Nanobody variants against a bacterial transferase hexapeptide repeat protein

Target sequence: MDASDKKLTEQIIAQNQRLLQNLDTQRHCSCEVRQLISEITGRSVPSSTEIRVPFYSDYGRNIKLGERVFINANVMMVDLGGITIEDDALIGPGAYLISVNHQLKPEHRKELQLKPVVIKKNAWIGAKATILPGVTVGENAVVAAGAVVSKNVPANTVVAGVPAKVIKKIED

Starting nanobody: QLQLVESGGGLVQAGGSLRLSCTASGSDYDMGWFRQGPGKEREFVAVITWNGSQTYYVDSVKGRFTISRDNAKNTLYLQMNSLKSEDTAVYYCAAKEDGYLGYNYWGKGTRVTVSS

Structure prediction before any mutation:
């Protein structure tokens, strides 16, 4: 990221923090919550989608939200690398969706590695689960509470644990 | 494919004003103006969200430059007032596709020269 991109990113992050402070510490009706989230993400929030506060993001502008999504309280999105939440997804309280890594080599530690997170249609992310950079959680999949997901989750499966592993298939 | 075409550059005396325009083939993008002065790296000048609700400016132009957009005409503007010699640069219109980290569509640029 060159110096000009860094300055712009810093301004966007600063504005995001102001919006989050308003969203999370002032009383709002559901329409006002959707309005503030739309300013954070830069896209309209569907009237069918509900976000409970407090809500956290670092960048805000790289979040995409589908229809009939439910995001419970205390969800944190590190979205500089992109976060997409498709229709009908359920995001449990205290879940972390992380699209940013740092380089493993100590001499490159400050360099960012950006990898999008995708939560596919009707997936369910359990309370306090952590979804790591580059992970796609497949359609109808369930991430058990407290799981740390480092690899893609196949559609129609349940994963659990640290690191998360498939523990059952979900039958039609 | 989004196409961006800048216009409105030219030679202007310090203290003067200039208005840049950028026509786009679509309107669903965050857009902005970037510039590259002689011997300098490219820097953002001003950015505006797709719906116009938020604007961002580099500190050196705050209070002097105004970014705006007319989505009915798919046109982005930069009103540049109180121009200084340090504003001399090639000015680029840019757009950011949703889901990208940075600006991924760029015009060819329009040159602004501010003389004393």

The starting nanobody sat across the N-terminal helix of the target, a bacterial transferase hexapeptide repeat protein, and several nearby loops. Binder F44, V47, Y56 and Y103 gathered around target L8 on that helix. Among the loops, binder D30 and D98 formed salt bridges with target R61 and R43, respectively, and binder L101 rested against target L114. Every structure and outcome here was computed, and none was measured.

Mutant 1. The binder changes were D30→W and V47→W. D30 had paired with target R61, and V47 had rested on target L8. Predicted affinity fell sharply, and the starting design remained the parent sequence, the best so far and the basis for the next mutant. No reliable pose emerged. Loss of the salt bridge or crowding at the helix could have been responsible.

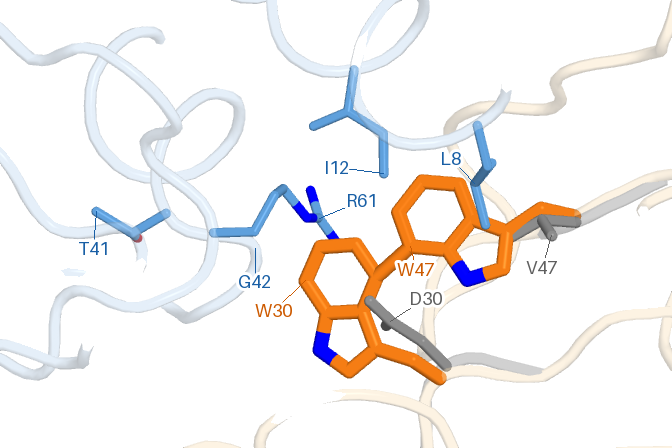
Binder D30→W and V47→W laid onto the parent's pose, with old side chains in gray, new ones in orange and target L8, I12, G42 and R61 in blue. The close-ups each come from a single predicted structure, whose polar contacts are dashed; the text follows the consensus of the predictions, so the two can differ.

Mutant 2. Binder Y56→K was paired with Y100→F. Y56 had lain along target L8, Q11, I12 and Q15, while Y100 had only grazed target N62. The mutant underperformed badly in silico and was dropped. Its placement was uncertain, but lysine probably could not replace the ring's broad contact with the helix. The share due to Y100→F was unknown.

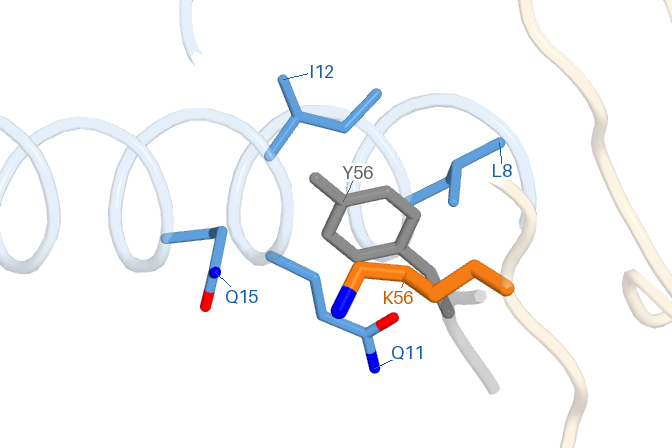
Binder Y56→K beside target L8, Q11, I12 and Q15.

Mutant 3. L101→Y replaced the binder leucine that touched target L114. Predicted affinity was essentially unchanged, and the parent sequence was kept. The tyrosine reached target M1 and L80 as well as L114, while binder D98 lost contact with target K64. The site seemed to accept a larger side chain without rewarding it.

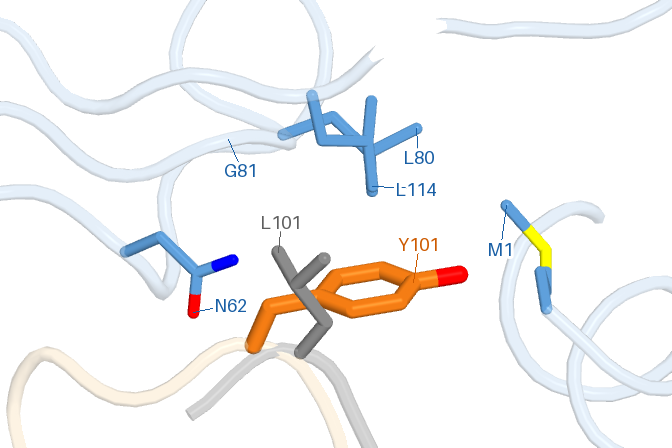
Binder L101→Y among target M1, L80 and L114.

Mutant 4. The binder received Q54→R and Y100→V. Q54 had hydrogen-bonded to the backbone of target E39, and Y100 had brushed target N62. The predicted effect was negative, so the pair was set aside. With no dependable model of the complex, the loss could not be traced to a contact or to either change.

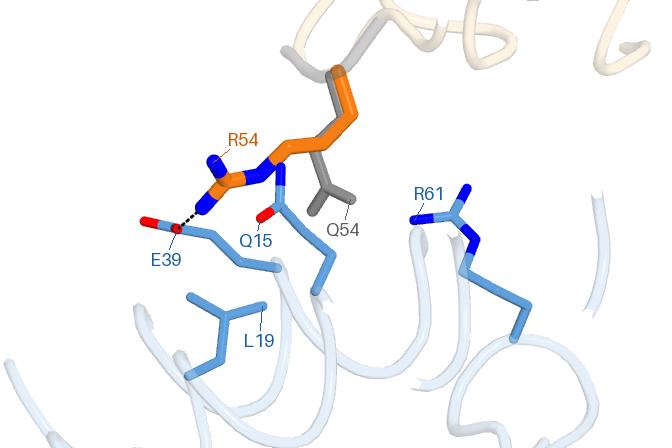
Binder Q54→R near target Q15, L19, E39 and R61.

Mutant 5. Q54→K alone replaced the same binder glutamine, with its hydrogen bond to the backbone of target E39. Predicted affinity decreased steeply, and the parent sequence stood. The mutant could not be placed with confidence. Lysine appeared to suit this position poorly in this background, though no contacts were available to show why.

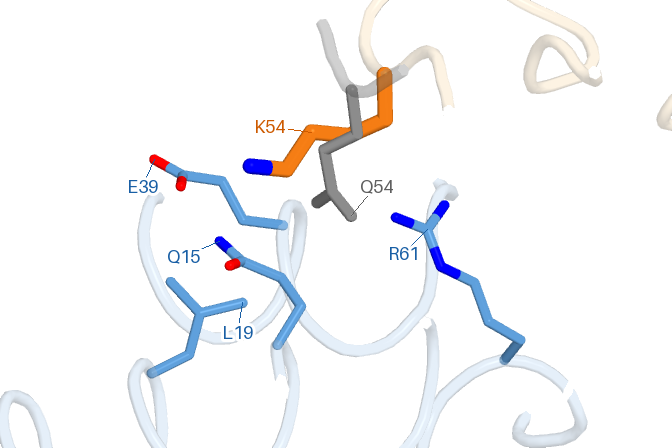
Binder Q54→K near target Q15, L19, E39 and R61.

Mutant 6. Binder Q54→I came with D98→L. Q54 had bonded to the backbone of target E39, and D98 had paired with target R43 and touched K64. The predicted effect was neutral, and neither change was kept. Binder I54 met target R61, and L98 lay against target N62, I63 and K64. Binder D28 gained salt bridges to target R43 and K64, but binder W50 and Y57 lost their hydrogen bonds to target G42 and Q11. Gains and losses may have cancelled.

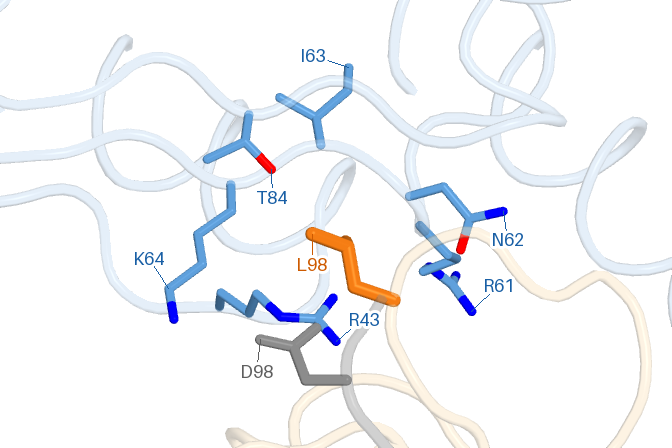
Binder D98→L among target R43, N62, I63 and K64.

Mutant 7. V47→I added one carbon to the binder valine resting on target L8. The change was expected to hurt greatly and was discarded. No trustworthy pose was obtained. Such a response to so small an addition suggested that there was little spare room against the helix.

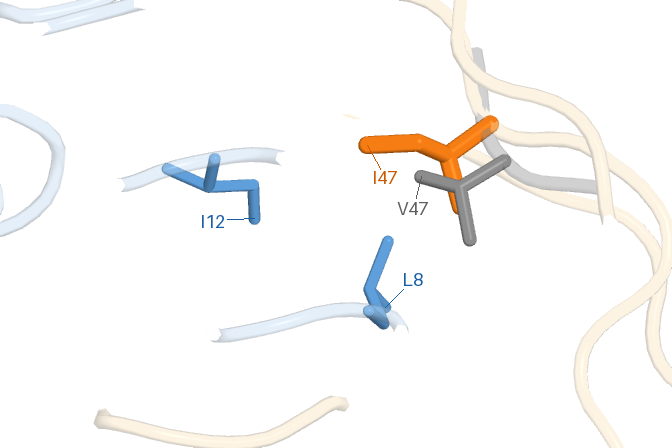
Binder V47→I beside target L8 and I12.

Mutant 8. T49→K replaced a binder threonine that leaned on target R61. Predicted affinity fell far below that of the parent sequence, so threonine stayed. The binding geometry was unresolved, but a long, positive side chain next to an arginine could plausibly have caused both crowding and repulsion.

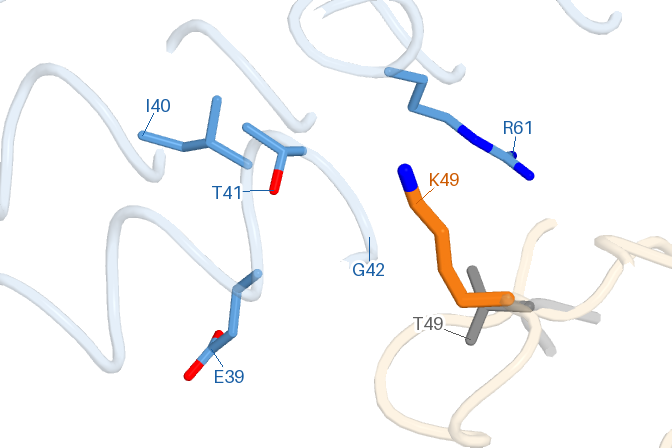
Binder T49→K near target E39, G42 and R61.

Mutant 9. The binder changes were Y56→G and Y100→R. Y56 had covered target L8, Q11, I12 and Q15, and Y100 had made marginal contact with target N62. The predicted effect was strongly negative, and both were dropped. No convincing complex was modelled. As in mutant 2, removing the ring from the helix was a likely cause, though again position 100 had changed too.

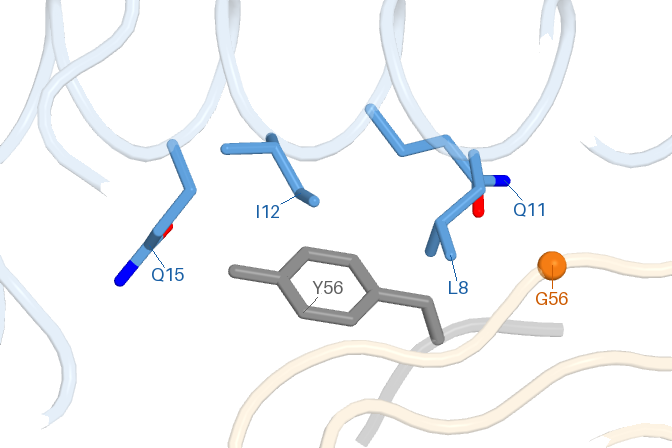
Binder Y56→G beside target L8, Q11, I12 and Q15.

Mutant 10. V47→Y put an aromatic ring where the binder valine had touched target L8. This mutant underperformed in silico by a wide margin and was not retained. Its pose was also unreliable. Tryptophan, isoleucine and tyrosine are all larger than valine, so a tight size limit fitted all three results.

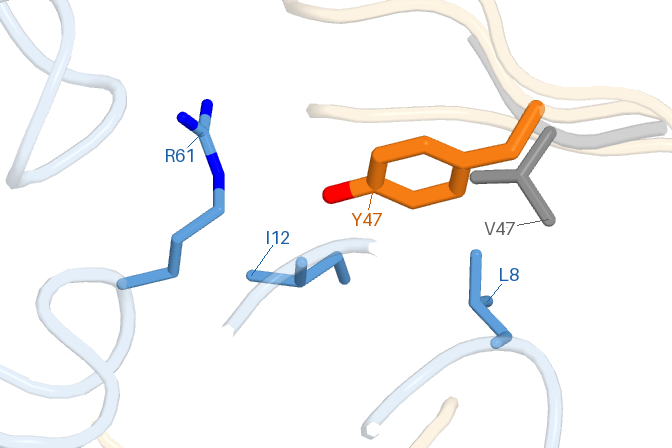
Binder V47→Y near target L8, I12 and R61.

Mutant 11. D98→F replaced the binder aspartate that had formed a salt bridge with target R43 and touched K64. Predicted affinity rose sharply, and this mutant became the parent sequence. The ring contacted target R43, N62, I63, K64 and G82. Binder D28 gained salt bridges to target R43 and K64, while binder W50 lost most of its contact with target G42 and R43. The phenylalanine probably filled the surface between these target residues while binder D28 took over the charge pairing. Leucine had covered less of that surface in mutant 6, although Q54→I complicated the comparison.

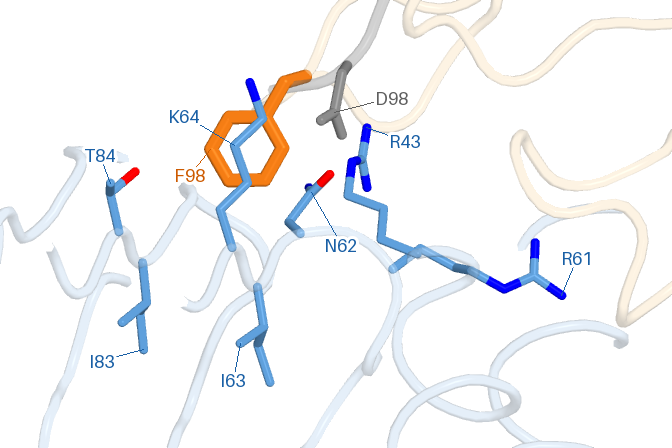
Binder D98→F among target R43, N62, I63 and K64.

Mutant 12. Binder S53→K and G99→N were added to the new parent sequence. S53 had touched target E39, and the backbone of G99 had hydrogen-bonded to target N62. Predicted affinity decreased greatly, and the pair was rejected. Binder K53 still touched target E39 and bonded to S38, but N99 only skimmed target N62 and G82. Binder F98 lost target R43, binder L101 lost target L114, and a salt bridge between binder R42 and target D2 disappeared. A side chain at position 99 may have displaced the binder loop, though K53 could have contributed.

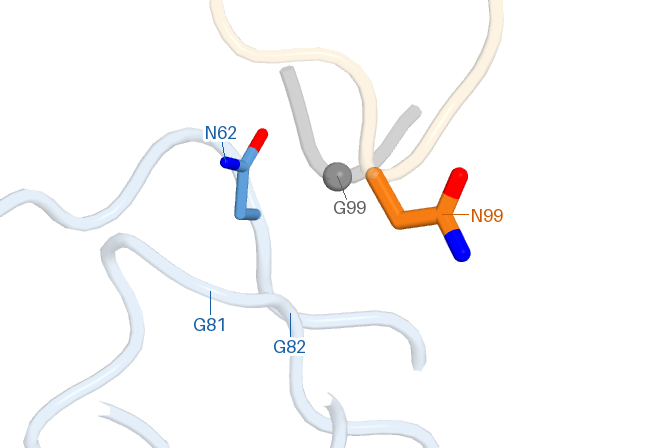
Binder G99→N near target N62, G81 and G82.

Mutant 13. G99→E alone replaced the binder glycine whose backbone bonded to target N62. The change was expected to hurt severely, so glycine stayed. The glutamate made only glancing contact with target N62, G81, T84 and P116. Binder positions 99 and 100 both lost their backbone bonds to target N62, and binder F98 again lost target R43. Taken with mutant 12, this suggested that the loop needed glycine to lie close to the target.

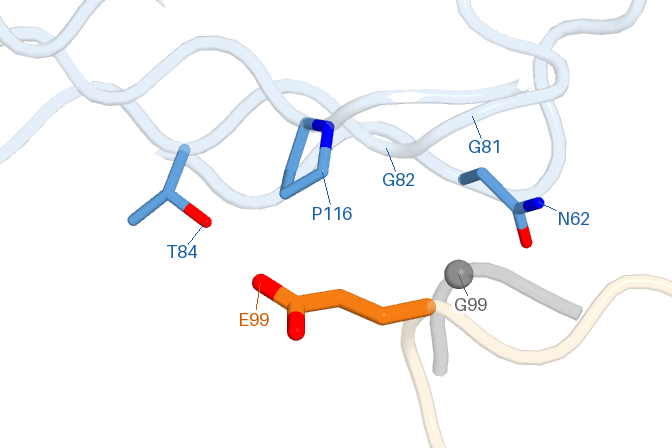
Binder G99→E near target N62, G81, T84 and P116.

Mutant 14. The binder received G102→K and Y103→F. G102 had grazed target M1 and D5, and Y103 had rested on target L8. The mutant outperformed the parent sequence in silico and replaced it. Binder K102 lay against target M1, and F103 kept the contact with target L8. Binder F44, Q54 and Y57 gained contacts with target K7, Q15 and Q11, respectively, although binder R42 and K96 lost their links to target D2 and N62. Closer seating along the helix was a plausible reason, but neither change could be credited alone.

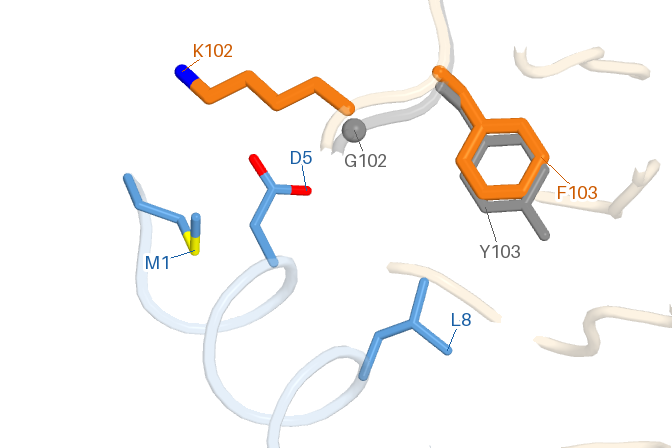
Binder G102→K and Y103→F beside target M1, D5 and L8.

Mutant 15. Binder W50→P was combined with Q54→R. In this parent sequence, W50 only brushed target G42, R43 and S44, while Q54 hydrogen-bonded to target Q15 and touched R61. Predicted affinity increased, and both changes were kept. Binder P50 settled against target G42 and R43. Binder R54 retained the bond to target Q15 and added a salt bridge with target E39. Since Q54→R had also been in the unfavorable mutant 4, any benefit from it probably depended on the surrounding sequence, and the proline may have supplied some or all of the gain.

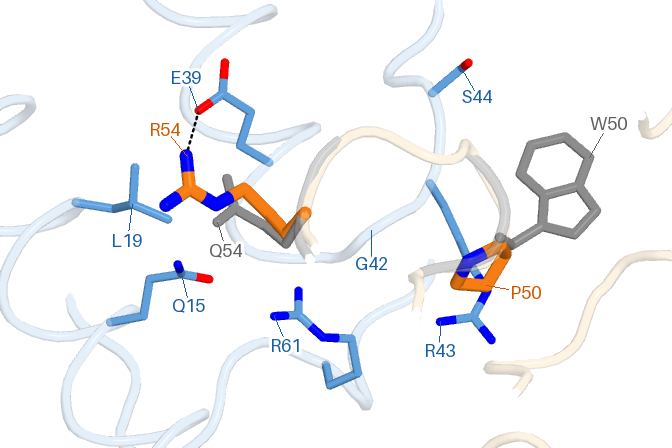
Binder W50→P and Q54→R near target Q15, E39, G42 and R43.

Mutant 15 was the best design overall and far outperformed the start in silico. It carried W50→P, Q54→R, D98→F, G102→K and Y103→F, and its interface was predicted with confidence.

Final nanobody: QLQLVESGGGLVQAGGSLRLSCTASGSDYDMGWFRQGPGKEREFVAVITPNGSRTYYVDSVKGRFTISRDNAKNTLYLQMNSLKSEDTAVYYCAAKEFGYLKFNYWGKGTRVTVSS

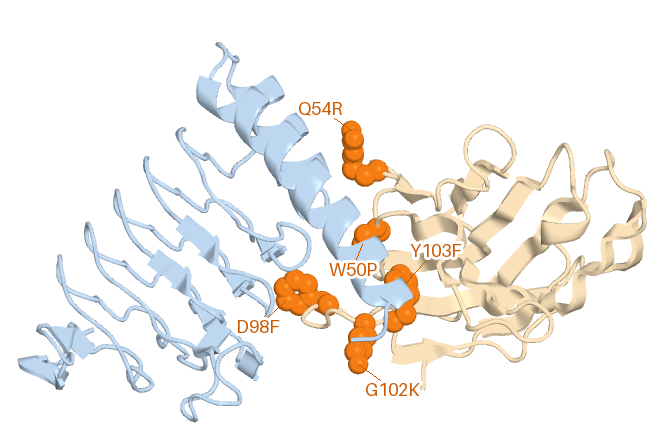
The whole final complex, with the target in pale blue, the binder in pale orange and side chains that differ from the start as orange spheres.

Along the target's N-terminal helix, the predictions favored a close hydrophobic fit around L8, made by binder F44, a small valine at 47, tyrosine at 56 and an aromatic ring at 103. Around target R43 and N62 to K64, they favored binder phenylalanine at 98, the only single change with a large predicted gain. Beside it, glycine at 99 appeared to allow backbone bonds to target N62, and acidic binder D28 paired with the target's positive charges. Binder proline at 50 with arginine at 54 was favored as a pair, as was lysine at 102 with phenylalanine at 103, while 101 accepted leucine or tyrosine. The binder changes to avoid, by these predictions, were a larger residue at 47, lysine at 49 or 54, a side chain at 99 and, less certainly, loss of the ring at 56.